Tuning a helical minibinder against a TPR repeat protein

The surface this binder covers is built from several helices and their neighboring loops, with aromatic and aliphatic side chains lying among charged ones. It belongs to a TPR repeat-containing protein from Pseudomonadota. The structures and effects on binding described here are a prediction model's presumably reasonable guesses, not measurements.

Target sequence: MNDRNGMRIASAKALVIQAMTRPGVYDESLREARALLEAALADDPRDVAILTCLGAVLCDLHLRADARACLTRAIELGSTDRNTFFNLFVAMLDHSTMEEARAVLARGTALDADPATWEAYFDPHAM

Starting binder, 80 residues: SGAKRRLRAKARKMVRKSVGFFSKGVDMDQEEFDDAAEEVSLQVYRYLDDFPNLSVAHIDRLAHQLAWDAVKEFARRKAQ

The predicted pose of the binder on its target:
Amino acid sequence: MNDRNGMRIASAKALVIQAMTRPGVYDESLREARALLEAALADDPRDVAILTCLGAVLCDLHLRADARACLTRAIELGSTDRNTFFNLFVAMLDHSTMEEARAVLARGTALDADPATWEAYFDPHAM
Amino acid sequence: SGAKRRLRAKARKMVRKSVGFFSKGVDMDQEEFDDAAEEVSLQVYRYLDDFPNLSVAHIDRLAHQLAWDAVKEFARRKAQ
Repeated sequence: MNDRNGMRIASAKALVIQAMTRPGVYDESLREARALLEAALADDPRDVAILTCLGAVLCDLHLRADARACLTRAIELGSTDRNTFFNLFVAMLDHSTMEEARAVLARGTALDADPATWEAYFDPHAM
Repeated sequence: SGAKRRLRAKARKMVRKSVGFFSKGVDMDQEEFDDAAEEVSLQVYRYLDDFPNLSVAHIDRLAHQLAWDAVKEFARRKAQ
């Protein structure tokens, strides 16, 4: 991952955090995060981490079909990131059977999360 | 069971927090809020029954997603 794309991912994460803490700028912040990640993907179309983050933002924007396509692509490219599978699980909940969704979640259970990526509907606060 | 009731109570609190978050700036009175939050809670309970091993963090993310859907649908219907 080059420095420019690393900066774009970090900036997108900051915008996601802003969206999740400030309801008045939810959509605006997520659209900007999406634009940064799409620009990064254009420069590196096979980057699994970028696809995973973009998929999370697409989930947060409720563009679930686009999120499923994006995250399925990350898996096809060989993702071993737990966050890829969790984000696909989220994107499937309104579309797929419970059995299909459970199977996807189970594939990610033993994997580590890539520290450069995050889960859909990221909550920066303790529960 | 007691554990099931405690998990449902926690999920209901998460749902109400998320509905509150998304309903800011939406013209929703208390009865409308309570109805939306209850509808979302019932949806979450069905997922808890189907996925009994979901973590608390994952339940919160599900509640957040379903609350967004409910509030946006409410706002759409009210504008018509």

Each variant carries one mutation and is compared with its parent, the best design up to that point.

The first mutation is F to M at position 22, in helix 1 of the binder, where the phenylalanine rests against target Y26. The prediction is essentially no change from the parent, so F22 stays. Methionine meets the same tyrosine, which suggests that this contact does not require an aromatic ring.

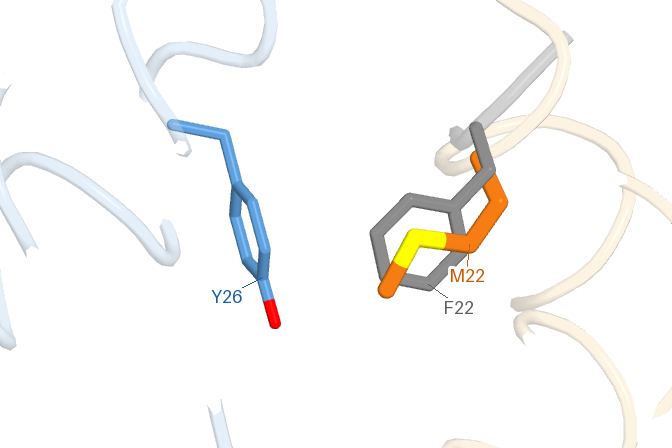
F to M at position 22 beside target Y26, with the old side chain gray, the new one orange and the target blue. Only one of the repeated predictions is pictured each time, with dashes for its possible hydrogen bonds; the discussion ignores those that don't recur across predictions.

Next comes L to M at position 62, in helix 3, where the leucine only grazes target L93. This mutation leaves the modelled interaction much as it was and is not kept. Methionine makes fuller contact with L93, but binder Y47 loses its hydrogen bond to that residue's backbone, so gain and loss may cancel.

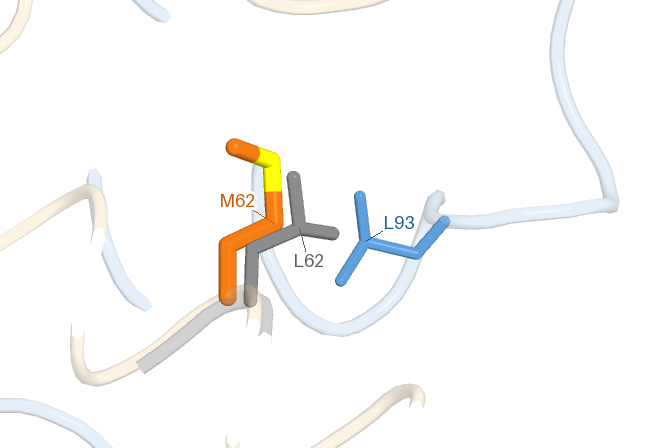
L to M at position 62, with target L93.

A to V at position 57 enlarges a helix 3 residue that has no consistent partner on the target. Compared with the parent, it produces about equivalent predicted binding, and alanine stays. The valine merely brushes target E119, probably too lightly to matter.

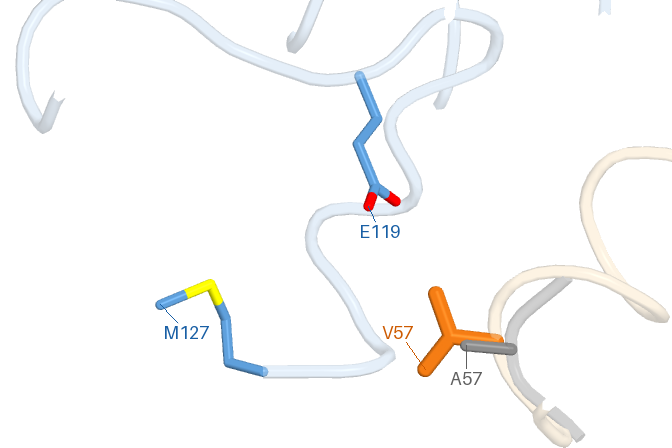
A to V at position 57, with target E119 and M127.

H to Y at position 58, also in helix 3, replaces a ring that lies against target F86. The computed result is level with the parent, which is retained. Tyrosine holds the F86 contact and reaches target L105 as well, but the added contact brings no evident benefit.

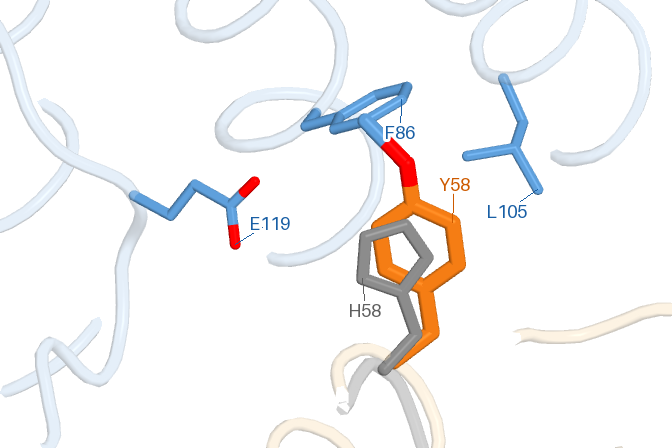
H to Y at position 58, with target F86, L105 and E119.

Farther along helix 3, H to I at position 64 removes a histidine that leans on target Y121. This greatly weakens the predicted interaction and is discarded. The variant cannot be placed reliably on the target, so there are no new contacts to read. A branched, wholly nonpolar side chain may be a poor match for this site.

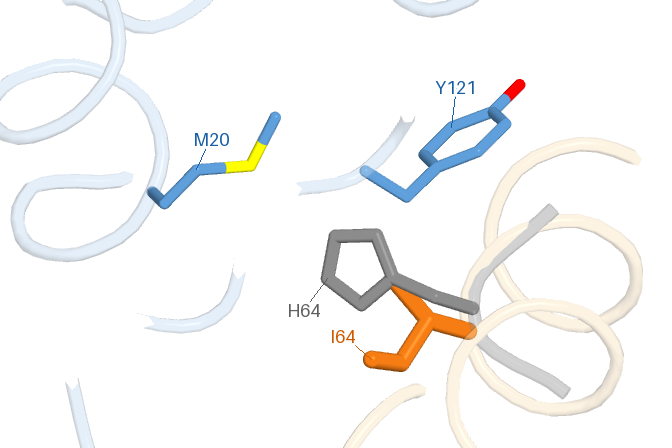
H to I at position 64, overlaid on the parent's pose, with target M20 and Y121.

F to D at position 22 puts a carboxylate in place of the ring that touches target Y26. Predicted binding is looser than the parent's, and F22 remains. No dependable binding arrangement emerges. Since methionine is tolerated here, the likely requirement is nonpolar surface against the tyrosine, which a short, charged aspartate supplies poorly.

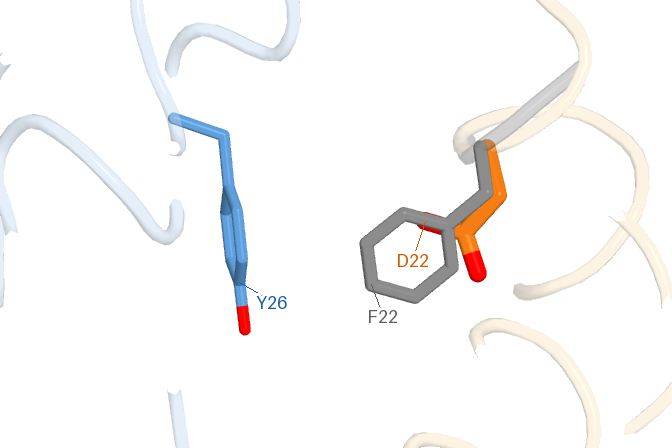
F to D at position 22, overlaid on the parent's pose, with target Y26.

H to K at position 58 exchanges the histidine on target F86 for a flexible, positive side chain. The prediction shows no real change, and the parent stands. Lysine keeps the F86 contact and forms a salt bridge with target E119. That pairing may only repay the cost of ordering the side chain and displacing water.

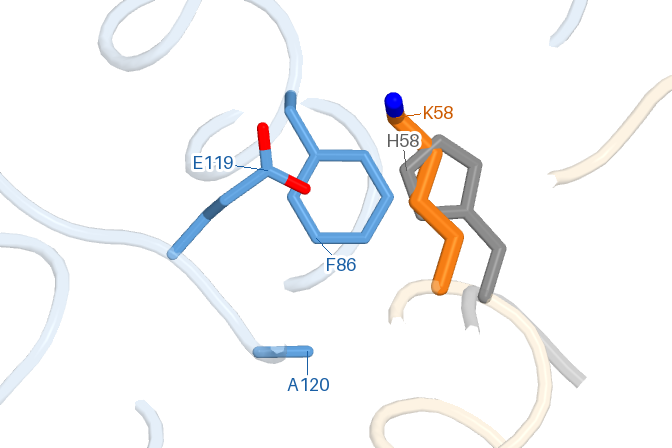
H to K at position 58, with target F86, E119 and A120.

H to E at position 58 places the opposite charge beside target F86. This mutation strengthens the predicted interaction, and the variant becomes the parent. Glutamate still touches F86 and forms a salt bridge with target R82, although hydrogen bonds from binder Y47 to target L93 and from binder D69 to target H62 are lost. Histidine, tyrosine and lysine all touch F86 too, so the pairing with R82 is the likely advantage. The binder also settles somewhat differently, giving several of its residues new neighbors.

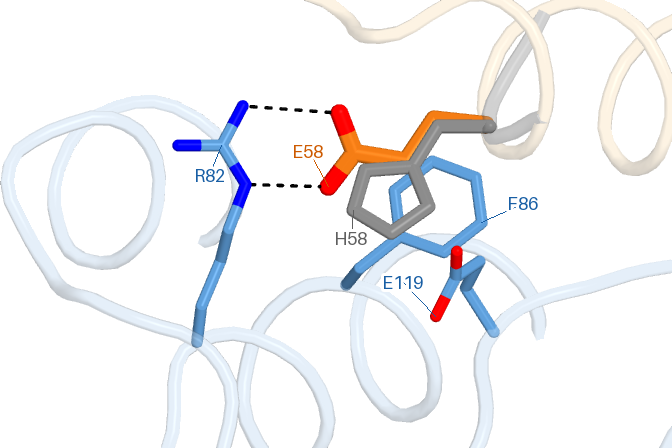
H to E at position 58, with the earlier binder overlaid on the new pose beside target R82, F86 and E119.

V to D at position 56 alters a helix 3 residue with no persistent target contact. The result is a predicted regression, so valine stays. Aspartate finds no regular partner either, and the contacts do not explain the loss.

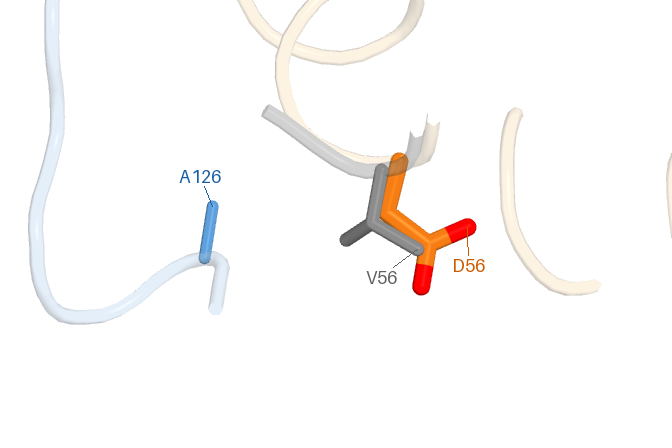
V to D at position 56, with target A126.

H to R at position 64 replaces a histidine that now only skims target M20 and Y26. The modelled interaction becomes much stronger, and the mutation is carried forward with E58. Arginine lies against M20, binder F21 gains contact with target R22, and binder D60 no longer sits near the like charge of target D123. Better packing and less repulsion probably both contribute. Arginine has a reach and a polar tip that isoleucine lacks, though the two mutations have different parents.

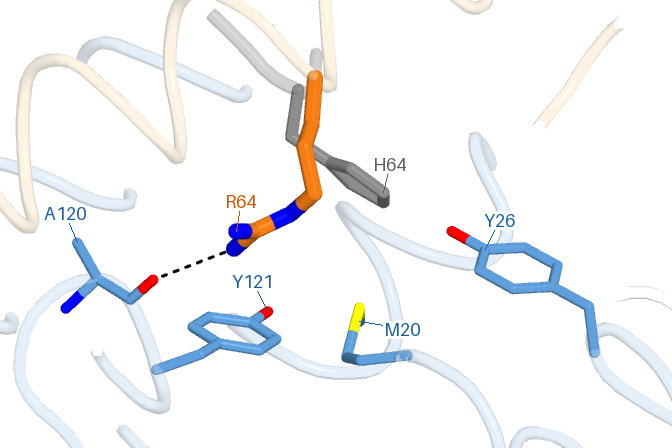
H to R at position 64, with target M20, Y26, A120 and Y121.

F to R at position 51 changes the loop before helix 3, where the phenylalanine nestles against target R102 and L105. Relative to the parent, it produces far looser predicted binding and is dropped. No trustworthy pose results. A plausible cause is that arginine removes a hydrophobic ring while bringing positive charge close to R102.

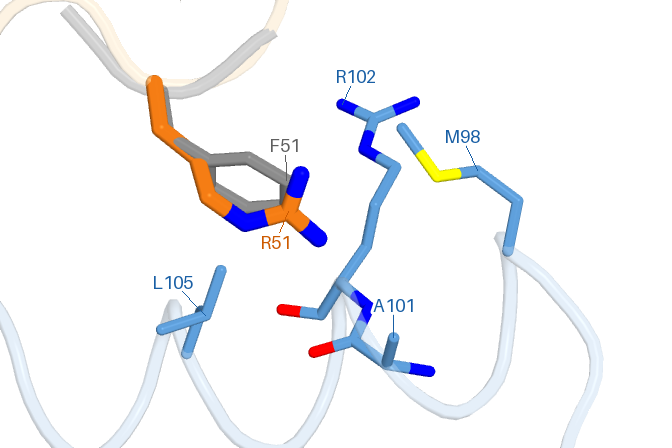
F to R at position 51, overlaid on the parent's pose, with target M98, R102 and L105.

In the same loop, L to P at position 54 replaces a leucine touching target F86 and L105. The computed outcome is a large regression, and leucine is retained. The binder's placement becomes uncertain. Proline has less reach and restricts the backbone, so it could disturb both the contact and the shape of the loop.

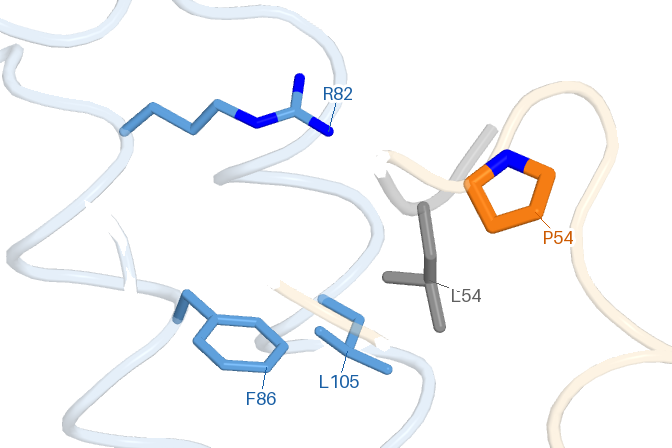
L to P at position 54, overlaid on the parent's pose, with target R82, F86 and L105.

R to I at position 61 changes a helix 3 arginine that forms a salt bridge with target D60 and hydrogen bonds with target N87 and the backbone of target A56. It also lies against target F86, V90, A120 and Y121. The mutation sharply weakens the predicted interaction and is rejected. No convincing complex is obtained, presumably because isoleucine can satisfy none of those polar partners.

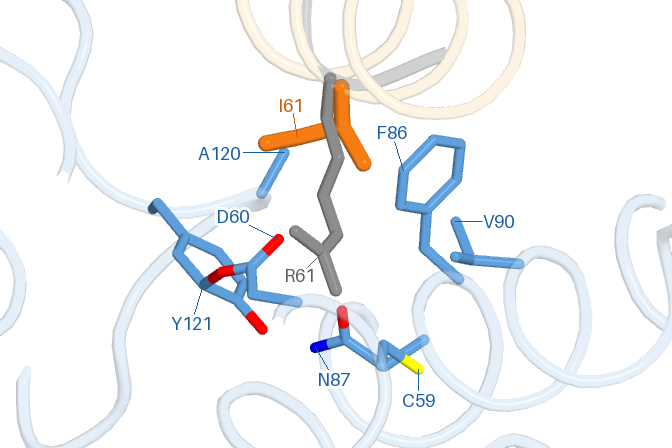
R to I at position 61, overlaid on the parent's pose, with target D60, F86, N87, V90, A120 and Y121.

L to F at position 62 enlarges a leucine that now sits against target F89 and L93. Predicted binding is far looser than the parent's, so L62 stays. The model gives no reliable pose. Flexible methionine is tolerated here in the starting design, which hints that the rigid ring is hard to accommodate.

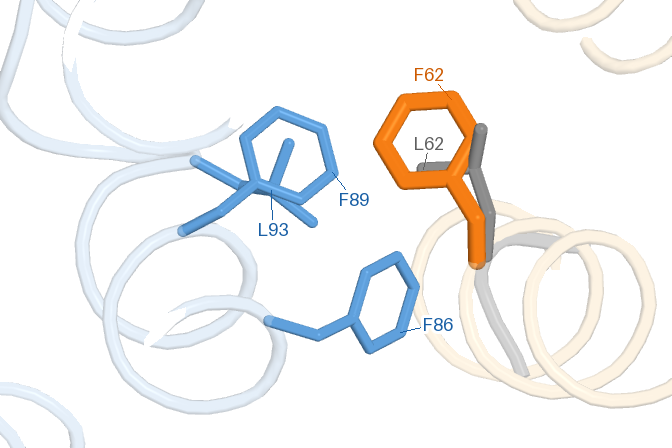
L to F at position 62, overlaid on the parent's pose, with target F86, F89 and L93.

R to K at position 61 replaces the arginine that engages target A56, D60 and N87. The prediction is an improvement, and this variant becomes the parent. Lysine preserves those polar interactions and the contacts with target F86, V90 and A120, giving up Y121. Binder R64 also gains a salt bridge with target D60. The smaller charged group may fit the site better and leave room for that second pairing.

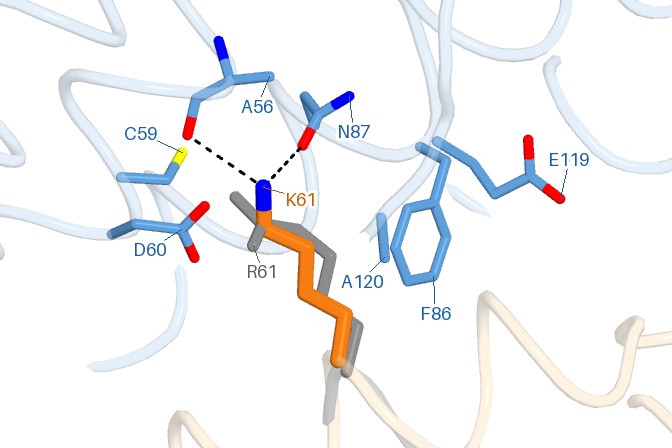
R to K at position 61, with target A56, D60, F86, N87 and A120.

With K61 in place, L to F at position 62 again replaces the leucine against target F89 and L93. It greatly weakens the modelled interaction and is not kept. The pose is again unresolved, suggesting that a smaller neighbor at position 61 does not make room for the ring.

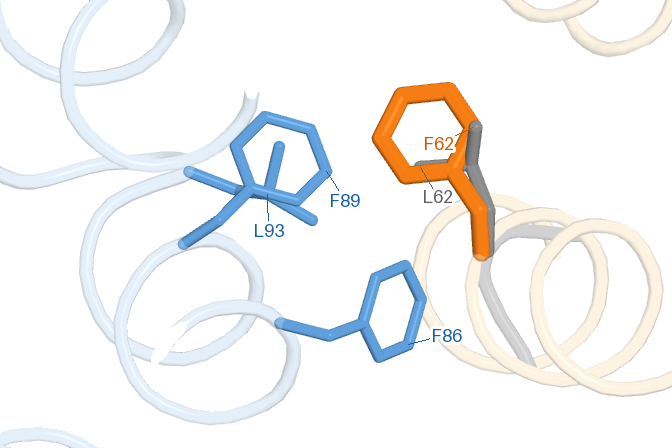
L to F at position 62, overlaid on the pose of the K61 parent, with target F86, F89 and L93.

The best design of the series combines H to E at position 58, R to K at position 61 and H to R at position 64. Its predicted binding is far better than that of the starting design, and its interface is modelled with confidence.

Final sequence: SGAKRRLRAKARKMVRKSVGFFSKGVDMDQEEFDDAAEEVSLQVYRYLDDFPNLSVAEIDKLARQLAWDAVKEFARRKAQ

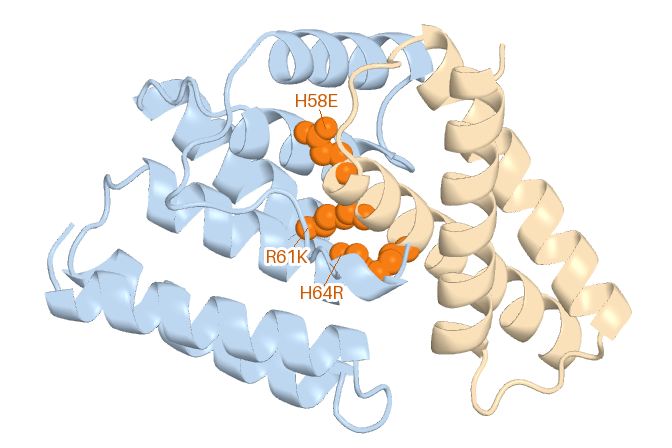
The final complex, with the target pale blue, the binder pale orange and the mutated side chains as orange spheres.

The predictions favor a binder whose helix 3 matches the target's charges. Position 61 needs a positive side chain that can reach target D60, N87 and the A56 backbone, with lysine preferred to arginine. Arginine at position 64 lies on target M20 and shares target D60, while glutamate at position 58 pairs with target R82.

Around these charges, the predictions favor nonpolar side chains of suitable shape: phenylalanine or methionine at position 22 against target Y26, binder F51 against target R102 and L105, binder L54 on target F86, and binder L62 against target F89 and L93. They disfavor aspartate at position 22 or 56, arginine at 51, proline at 54, isoleucine at 61 or 64, and phenylalanine at 62.